How can an antibody grip a surface where glutamates, lysines and greasy side chains lie side by side? Covering a charged group costs it water, so a binder generally has to offer a polar partner while also fitting the nonpolar patches. That is the problem posed by these helices and loops of CutA, a divalent-cation tolerance protein from Methanoregulaceae.

Target: MTKKSGLVVILSTTAPEEAPVIAEKLVAEHLVACVNILPVRSIYRWQEKTCDDEEQLLIMKTTEENAGTVTTAIKKLHSYVVPEIIVLPVTGGYPPYLGWVARETGSRNQGLQA

Starting antibody Fv: VH: QVQLKESGPGLVAPSQSLSITCTVSGFSLSDYVINWVRQPPGKGLEWLGMILTMGTTVYNSALKSRLSISKDNSKSQVFLKMNSLHTDDTARYYCARGSLTSFDYWGQGTTLTVSS VL: DIQMTQSPASLSASVGETVTITCRASGNDNNNVAWYQQKQGKSPQLLVYYDDKLADGVPSRFSGSGSGTQYSLKINSLQPEDFGSYYCQHSSVLSETFGGGTKLEIK

In silico complex, binder last:
């Protein structure tokens, strides 16, 4: 695994009611190919308090090229002042799947919906 | 050419229900979010809610109990239903195509008057 | 929910002048303001999104700016076709909120 695939996974957590809206908007804009949504329990400190929240984790697959745009979009949509947004490189995977991710996010093609 | 067109009953009595249809062309409802916005005569804009590409709905919290948004992708139609109408619901009703955080194409609107 | 306080409610200016319309958000949330123009009897049209990005086909005399809770739409060198109403919009994932509007009249 010495070569990068040019793909990333982006992780973000959000309120349960926000997760499907963020996911649908990002996929519709072809900014990400896929979003997995998982319920999580988040334990953290914020403003000198220990918090224990039920949230949803978004696991998003996209290109390195799109990562900045996706990060900006999540920031603009997110209700949290400091949202969790983490970018992880994809160092390998099943080539047909990786190819599909790149195709779905390589360009925004409004006329390709057919 | 992207187009949206609203159609509705025009005049409805108080306490009855409203149904307005937004018919779209030049794009697919499977690719775009549709928002509903109203504007009372001489007043500003009020967002009512939206329906996302996979059918998730989000409503203005002040109106949520009276609103229902649905769509039929095969007919290129989005439907706004509002129950328990008051005279304060008199307004021009718009559907608008959503991009990520803004509304890039608007219909011409249809006027609803709520009057006995 | 974030509230948007838009000012002024009305504004008169001459062709060629520069005007500024402002919106103040009731809280600070990651800069997400759009601006719309509505000419009398017409539907709103998008001018600016993401605080400062011009929509396609919008003349460069329009500009958006702002950060934190303060946002502005500036119109340089007013043209006769610029009169009408202007609205700011705050967008979050679950809510859209419009400012009260500004009516721009040409002297």
């Amino acid at each position: 695994m010495t070569k990068k695939s040019g793909l990333v996974v982006i992780l973000s957590t959000t309120a349960p009611e926000e997760a499907p809206v963020i996911a649908e908007k990002l996929v519709a804009e072809h900014l990400v190919a896929c979003v997995n949504i998982l319920p999580v329990r988040s334990i953290y400190r914020w403003q000198e308090k220990t918090c224990d929240d039920e949230e949803q984790l978004l696991i998003m697959k996209t290109t390195e090229e799109n990562a900045g745009t996706v990060t900006t979009a999540i920031k603009k949509l997110h209700s949290y002042v400091v949202p969790e947004i983490i970018v992880l490189p994809v160092t390998g995977g099943y080539p047909p799947y990786l190819g599909w991710v790149a195709r779905e996010t390589g360009s925004r093609n409004q006329g390709l919906q057919a | 050419q992207v187009q949206l067109k609203e159609s509705g009953p025009g005049l409805v009595a108080p306490s009855q229900s409203l149904s307005i249809t937004c018919t779209v062309s030049g794009f697919s409802l499977s690719d775009y979010v549709i928002n509903w916005v109203r504007q009372p005569p001489g007043k500003g804009l009020e967002w009512l809610g939206m329906i996302l590409t996979m059918g998730t709905t989000v409503y203005n919290s002040a109106l949520k109990s009276r609103l229902s948004i649905s769509k039929d992708n095969s007919k290129s139609q989005v439907f706004l239903k509002m129950n328990s109408l008051h005279t304060d619901d008199t307004a021009r009703y718009y559907c608008a195509r959503g991009s990520l955080t803004s509304f890039d194409y608007w219909g011409q609107g249809t006027t609803l008057t709520v009057s006995s | 929910d974030i509230q948007m306080t838009q000012s002024p409610a009305s504004l008169s200016a001459s062709v060629g002048e520069t005007v500024t319309i402002t919106c103040r958000a009731s809280g600070n949330d990651n800069n997400n303001v759009a601006w719309y123009q509505q000419k009398q009897g017409k539907s709103p049209q998008l001018l600016v999104y993401y605080d400062d990005k011009l929509a396609d086909g919008v003349p460069s005399r329009f500009s958006g700016s702002g950060s934190g809770t303060q946002y502005s739409l500036k119109i340089n060198s007013l043209q006769p076709e610029d009169f009408g109403s202007y609205y700011c919009q705050h967008s979050s994932v679950l809510s859209e909120t419009f400012g009260g509007g500004t009516k721009l009249e040409i002297k």

All structures and binding outcomes here are computed, and none is measured. Residues are numbered sequentially along each chain, without an antibody numbering scheme. Each round makes one swap in the working design, the best so far.

Does light-chain asparagine 30 to tryptophan bind worse than the starting design?

Prediction: Yes, far worse. In CDR-L1, Asn30 hydrogen-bonds to the backbone of target Lys75 and Tyr80. The variant yields no reliable model of the complex, but a bulky indole probably cannot replace a small amide so close to the backbone. Asn30 stays.

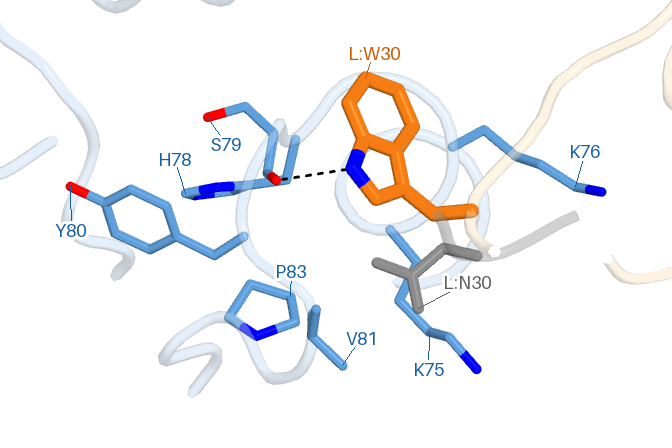
Light-chain asparagine 30 to tryptophan near target Lys75 and Tyr80, with the old side chain gray, the new one orange and target residues blue. Dashes in these pictures mark polar contacts in a single prediction; the text follows the consensus of the predictions, so the two can differ.

Is binding worse or better with light-chain asparagine 32 to threonine?

Prediction: Better. Both residues at this CDR-L1 position lie against target Lys76 and hydrogen-bond to its backbone. The new contacts arise elsewhere: heavy-chain Leu100 meets target Leu77, and heavy-chain Thr101 meets Lys76. The compact threonine may let the neighboring loop settle closer. Thr32 joins the working design.

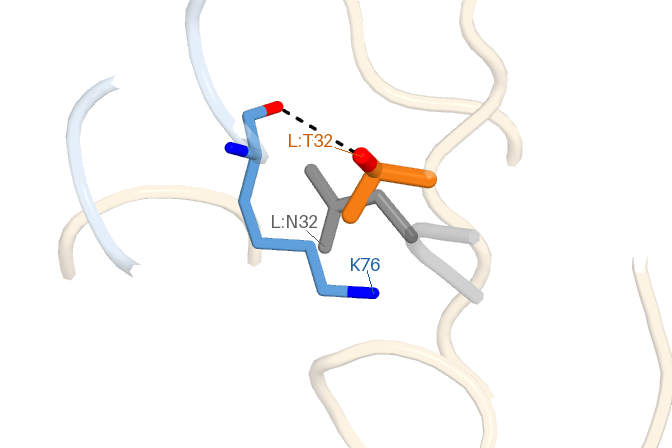
Light-chain asparagine 32 to threonine beside target Lys76.

Is light-chain valine 93 to tyrosine harmful or helpful to the complex?

Prediction: Very harmful. Val93 of CDR-L3 nestles among target Glu18, Val21, Ile22 and Leu77. With tyrosine, no dependable placement emerges, which suggests that this largely nonpolar spot lacks room for the ring. Valine remains.

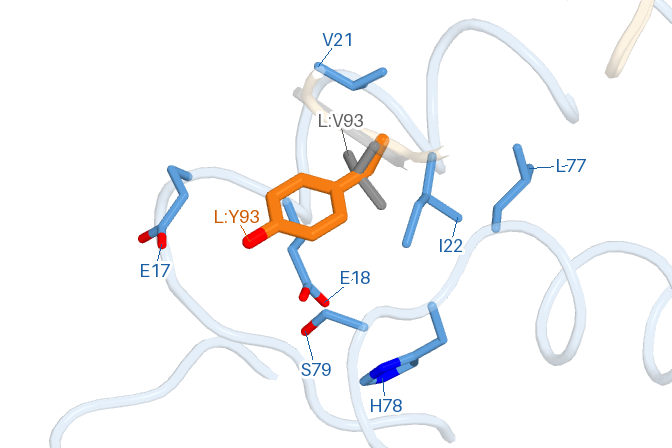
Light-chain valine 93 to tyrosine among target Glu18, Val21, Ile22 and Leu77.

Does heavy-chain serine 28 to leucine weaken binding relative to the working design?

Prediction: No, the two are comparable. Neither residue at this CDR-H1 position touches the target consistently, so the extra nonpolar surface apparently has nothing to cover. Serine is kept.

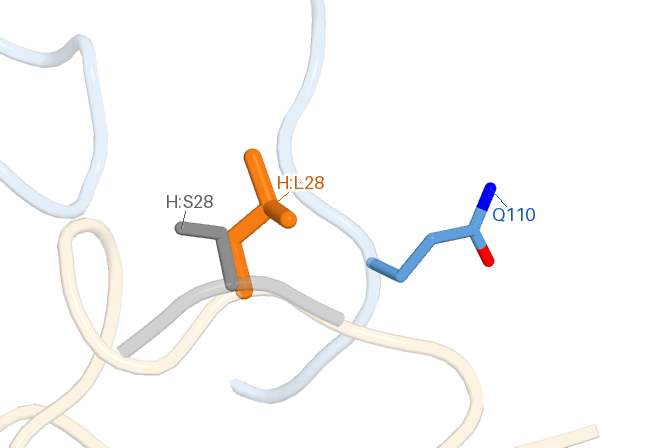
Heavy-chain serine 28 to leucine, shown with target Gln110.

Does binding fall or rise with heavy-chain threonine 56 to tyrosine?

Prediction: It falls sharply. Thr56 in CDR-H2 hydrogen-bonds to target Glu24, whereas tyrosine gives that up to lean on target Val21. Light-chain Asn30 and Thr32 also each lose a bond to the target's backbone. The new packing seems poor compensation, and the swap is dropped.

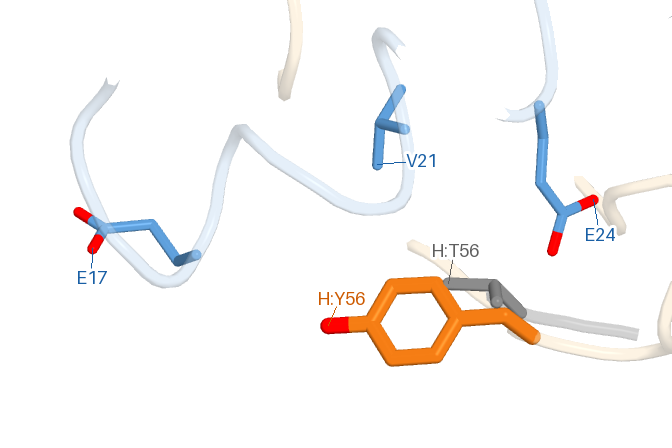
Heavy-chain threonine 56 to tyrosine near target Val21 and Glu24.

Does heavy-chain threonine 56 to arginine harm or help the complex?

Prediction: It helps. Arginine replaces the hydrogen bond to target Glu24 with a salt bridge and rests against target Pro20. Heavy-chain Met54 loses its backbone bond to Glu24, but the charge pairing plausibly outweighs this. Arg56 is carried forward.

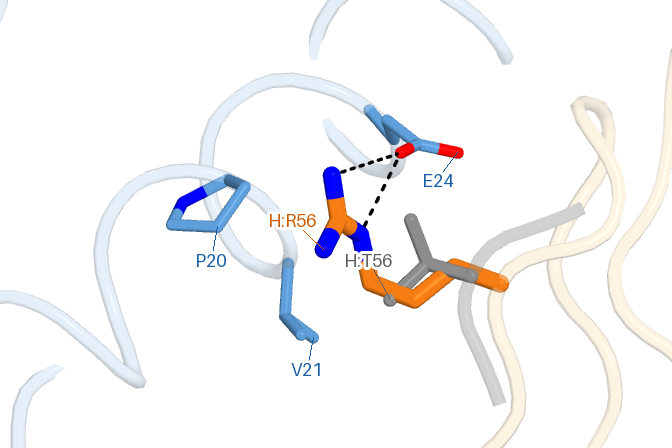
Heavy-chain threonine 56 to arginine beside target Pro20 and Glu24.

Is the heavy-chain arginine 56 to isoleucine variant a poorer binder than the working design?

Prediction: Yes, much poorer. Isoleucine keeps the contact with target Pro20 but cannot form the salt bridge, and new hydrogen bonds from heavy-chain Thr53 and Met54 to target Glu24 do not rescue it. All four residues tried here fit the inference that position 56 needs to engage Glu24 directly. Arginine stays.

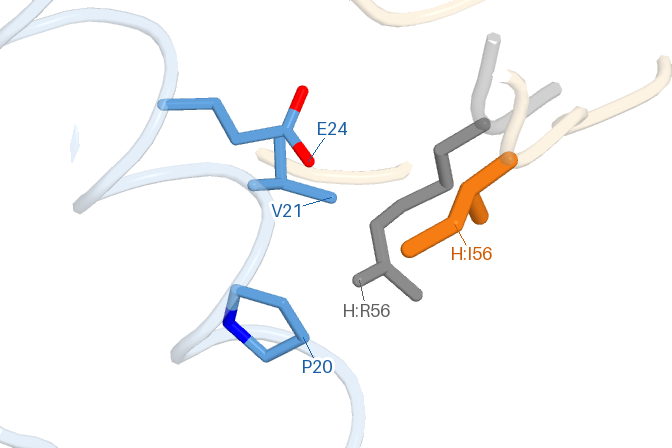
Heavy-chain arginine 56 to isoleucine beside target Pro20 and Glu24.

Is binding weaker or stronger with heavy-chain serine 99 to aspartate?

Prediction: Weaker. Ser99 in CDR-H3 only grazes target Glu29. Aspartate puts a second negative charge beside that glutamate, and repulsion is the likely cost, despite some added packing elsewhere. The working design is unchanged.

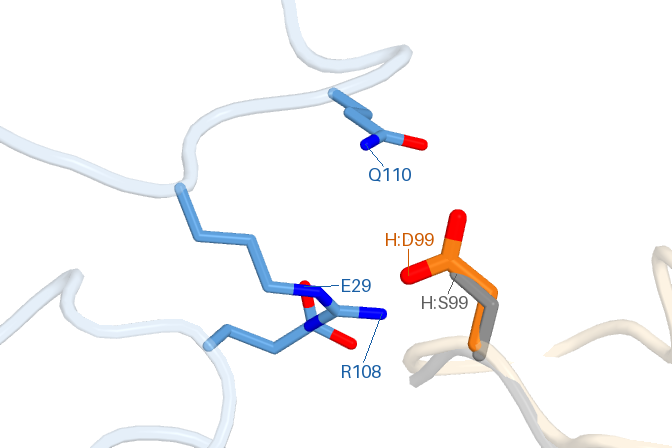
Heavy-chain serine 99 to aspartate near target Glu29.

Is heavy-chain leucine 100 to phenylalanine damaging or useful at the interface?

Prediction: Highly damaging. Leu100 of CDR-H3 fits against target Lys25, Glu29, Leu31 and Leu77, with its backbone bonded to Lys25. Phenylalanine keeps most of this and reaches target Leu26 and Ala73. However, heavy-chain Thr101 leaves target Lys76, and light-chain Asn30 loses bonds to target Lys75 and His78. The ring may fit locally only by displacing other parts of the interface. Leucine is retained.

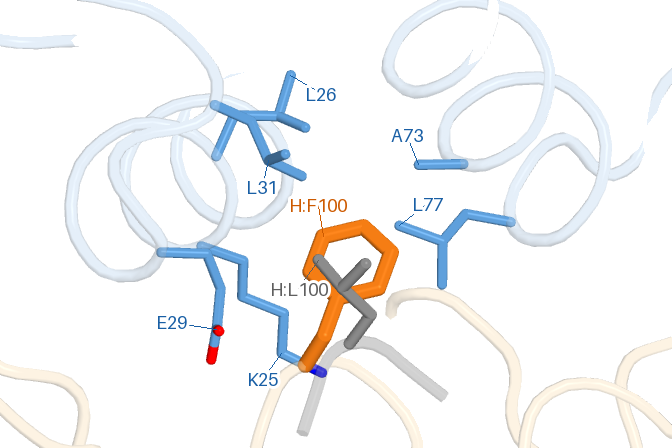
Heavy-chain leucine 100 to phenylalanine among target Lys25, Leu26, Glu29, Leu31, Ala73 and Leu77.

Does light-chain threonine 32 to aspartate bind less well than the working design?

Prediction: Yes, less well. An acid beside target Lys76 looks attractive, but no salt bridge forms. Aspartate still touches the lysine while losing the bond to its backbone, and light-chain Asn30 loses contacts with target Lys75 and Tyr80. Threonine and asparagine can donate a hydrogen bond and a carboxylate cannot, which probably matters here. Thr32 stays.

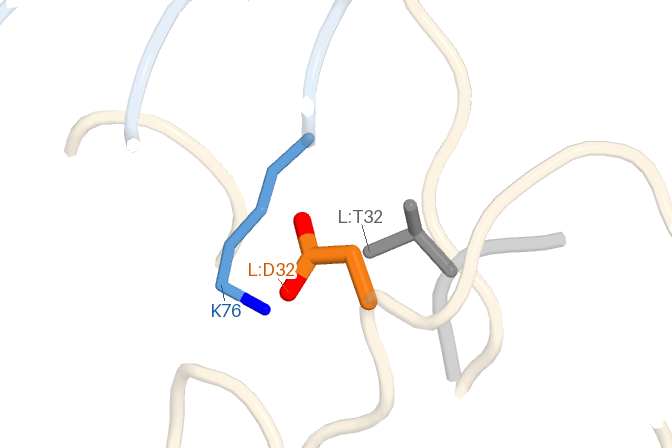
Light-chain threonine 32 to aspartate beside target Lys76.

Is binding worse or better with heavy-chain serine 99 to asparagine?

Prediction: Neither; it is about the same. Asparagine merely brushes target Lys25 and Glu29. Since it resembles aspartate in shape, this result points to charge as the cause of aspartate's penalty. The swap is not adopted.

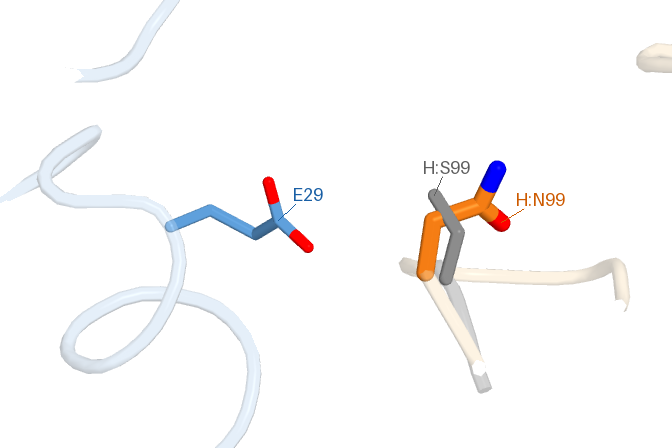
Heavy-chain serine 99 to asparagine near target Glu29.

Does light-chain tyrosine 50 to lysine hurt or help the complex?

Prediction: It hurts greatly. The ring of Tyr50 in CDR-L2 lies against target Thr72 and Lys76. Lysine makes no lasting contact, and heavy-chain Thr101 loses its packing on target Lys76 and Leu77. A positive charge near Lys76 may add to the cost of removing the ring. Tyrosine remains.

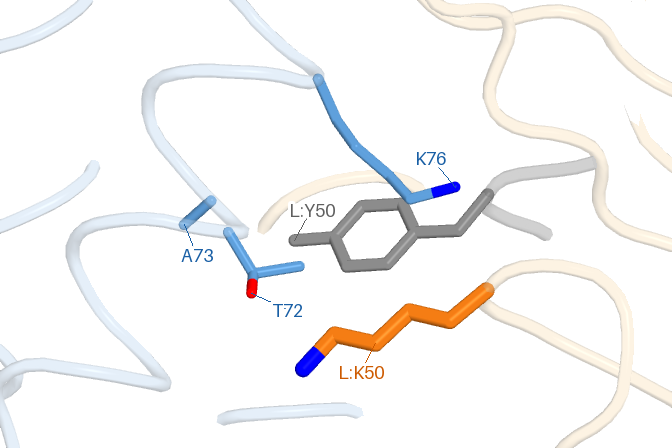
Light-chain tyrosine 50 to lysine near target Thr72 and Lys76.

Is the light-chain tyrosine 50 to glutamine variant worse at binding than the working design?

Prediction: Yes, worse, though by less than lysine. Glutamine also fails to hold target Thr72 and Lys76, and heavy-chain Thr101 again slips off Lys76. That a neutral replacement suffers too suggests the ring's packing matters in itself. Tyr50 is kept.

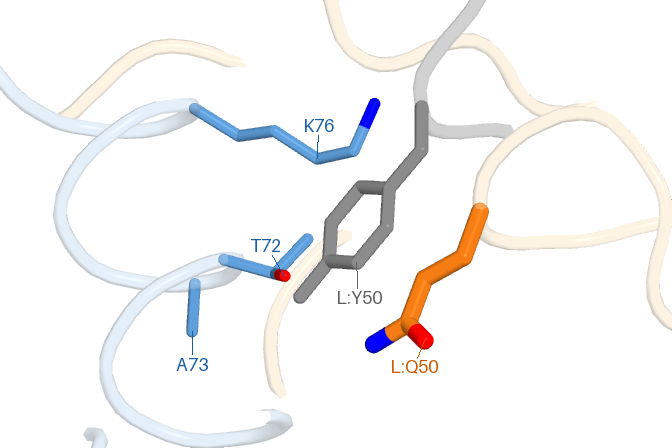
Light-chain tyrosine 50 to glutamine near target Thr72 and Lys76.

Does binding decline or improve with heavy-chain leucine 100 to histidine?

Prediction: It declines steeply. Leucine's contacts with target Lys25, Glu29, Leu31 and Leu77 give way to a complex too uncertain to interpret. Taken with phenylalanine, this suggests that the site prefers a branched aliphatic shape to a flat ring, polar or not. Leu100 stays.

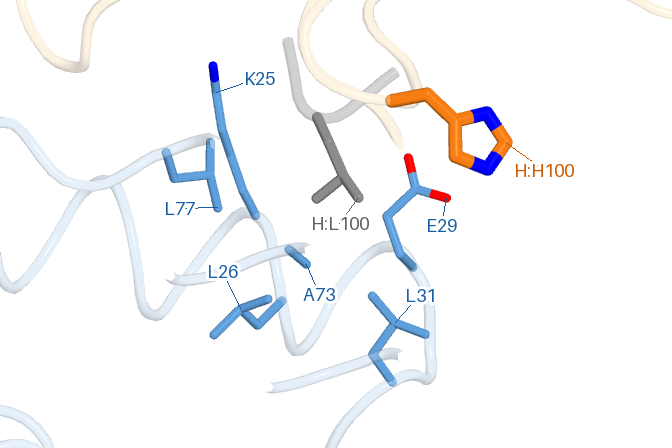
Heavy-chain leucine 100 to histidine, overlaid on the earlier design's pose, among target Lys25, Glu29, Leu31 and Leu77.

Is heavy-chain serine 99 to arginine harmful or helpful to the complex?

Prediction: Helpful. Where serine hardly reaches target Glu29, arginine lies along it, forms a salt bridge and hydrogen-bonds to the backbone of target Gln110. Light-chain framework residue Tyr49 also gains a bond to the backbone of target Gly111. The progression from acidic through neutral to basic at position 99 supports charge pairing as the explanation. Arg99 enters the working design.

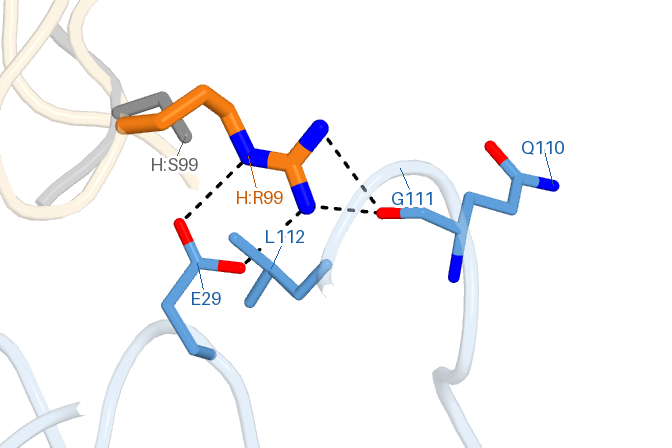
Heavy-chain serine 99 to arginine with target Glu29, Gln110 and Gly111.

The best design overall combines light-chain Thr32 with heavy-chain Arg56 and Arg99. It is predicted to bind far better than the starting antibody, with a confidently modelled interface.

Final design: VH: QVQLKESGPGLVAPSQSLSITCTVSGFSLSDYVINWVRQPPGKGLEWLGMILTMGRTVYNSALKSRLSISKDNSKSQVFLKMNSLHTDDTARYYCARGRLTSFDYWGQGTTLTVSS VL: DIQMTQSPASLSASVGETVTITCRASGNDNNTVAWYQQKQGKSPQLLVYYDDKLADGVPSRFSGSGSGTQYSLKINSLQPEDFGSYYCQHSSVLSETFGGGTKLEIK

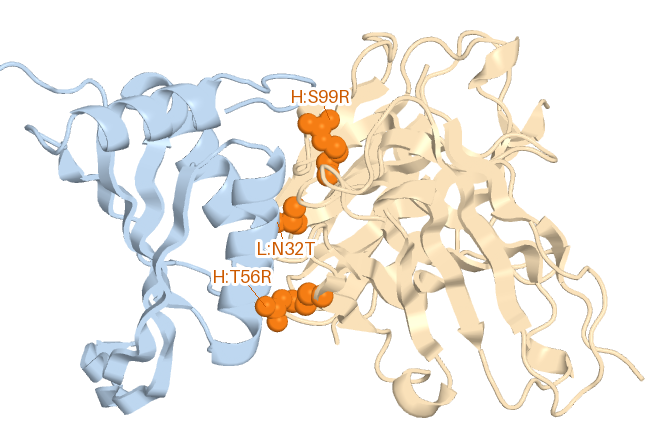
The whole final complex, with the target pale blue, the binder pale orange and side chains that differ from the start as orange spheres.

What, then, does this target want? The predictions favor long, positive side chains at heavy-chain 56 and 99, paired with target Glu24 and Glu29. They favor modestly sized aliphatic residues in the nonpolar patches: heavy-chain Leu100 against target Lys25, Ala73 and Leu77, and light-chain Val93 against target Val21 and Ile22.

Around target Lys75 to Tyr80, they favor small, neutral hydrogen-bond donors at light-chain 30 and 32, with the ring of light-chain Tyr50 covering target Thr72 and Lys76. Light-chain Asp51 supplies a salt bridge to Lys76, though no swap tests it.

The predictions argue against new rings at light-chain 30 and 93 or heavy-chain 56 and 100, against acids at light-chain 32 or heavy-chain 99, and against giving up either the Tyr50 ring or the direct bond from heavy-chain 56 to target Glu24.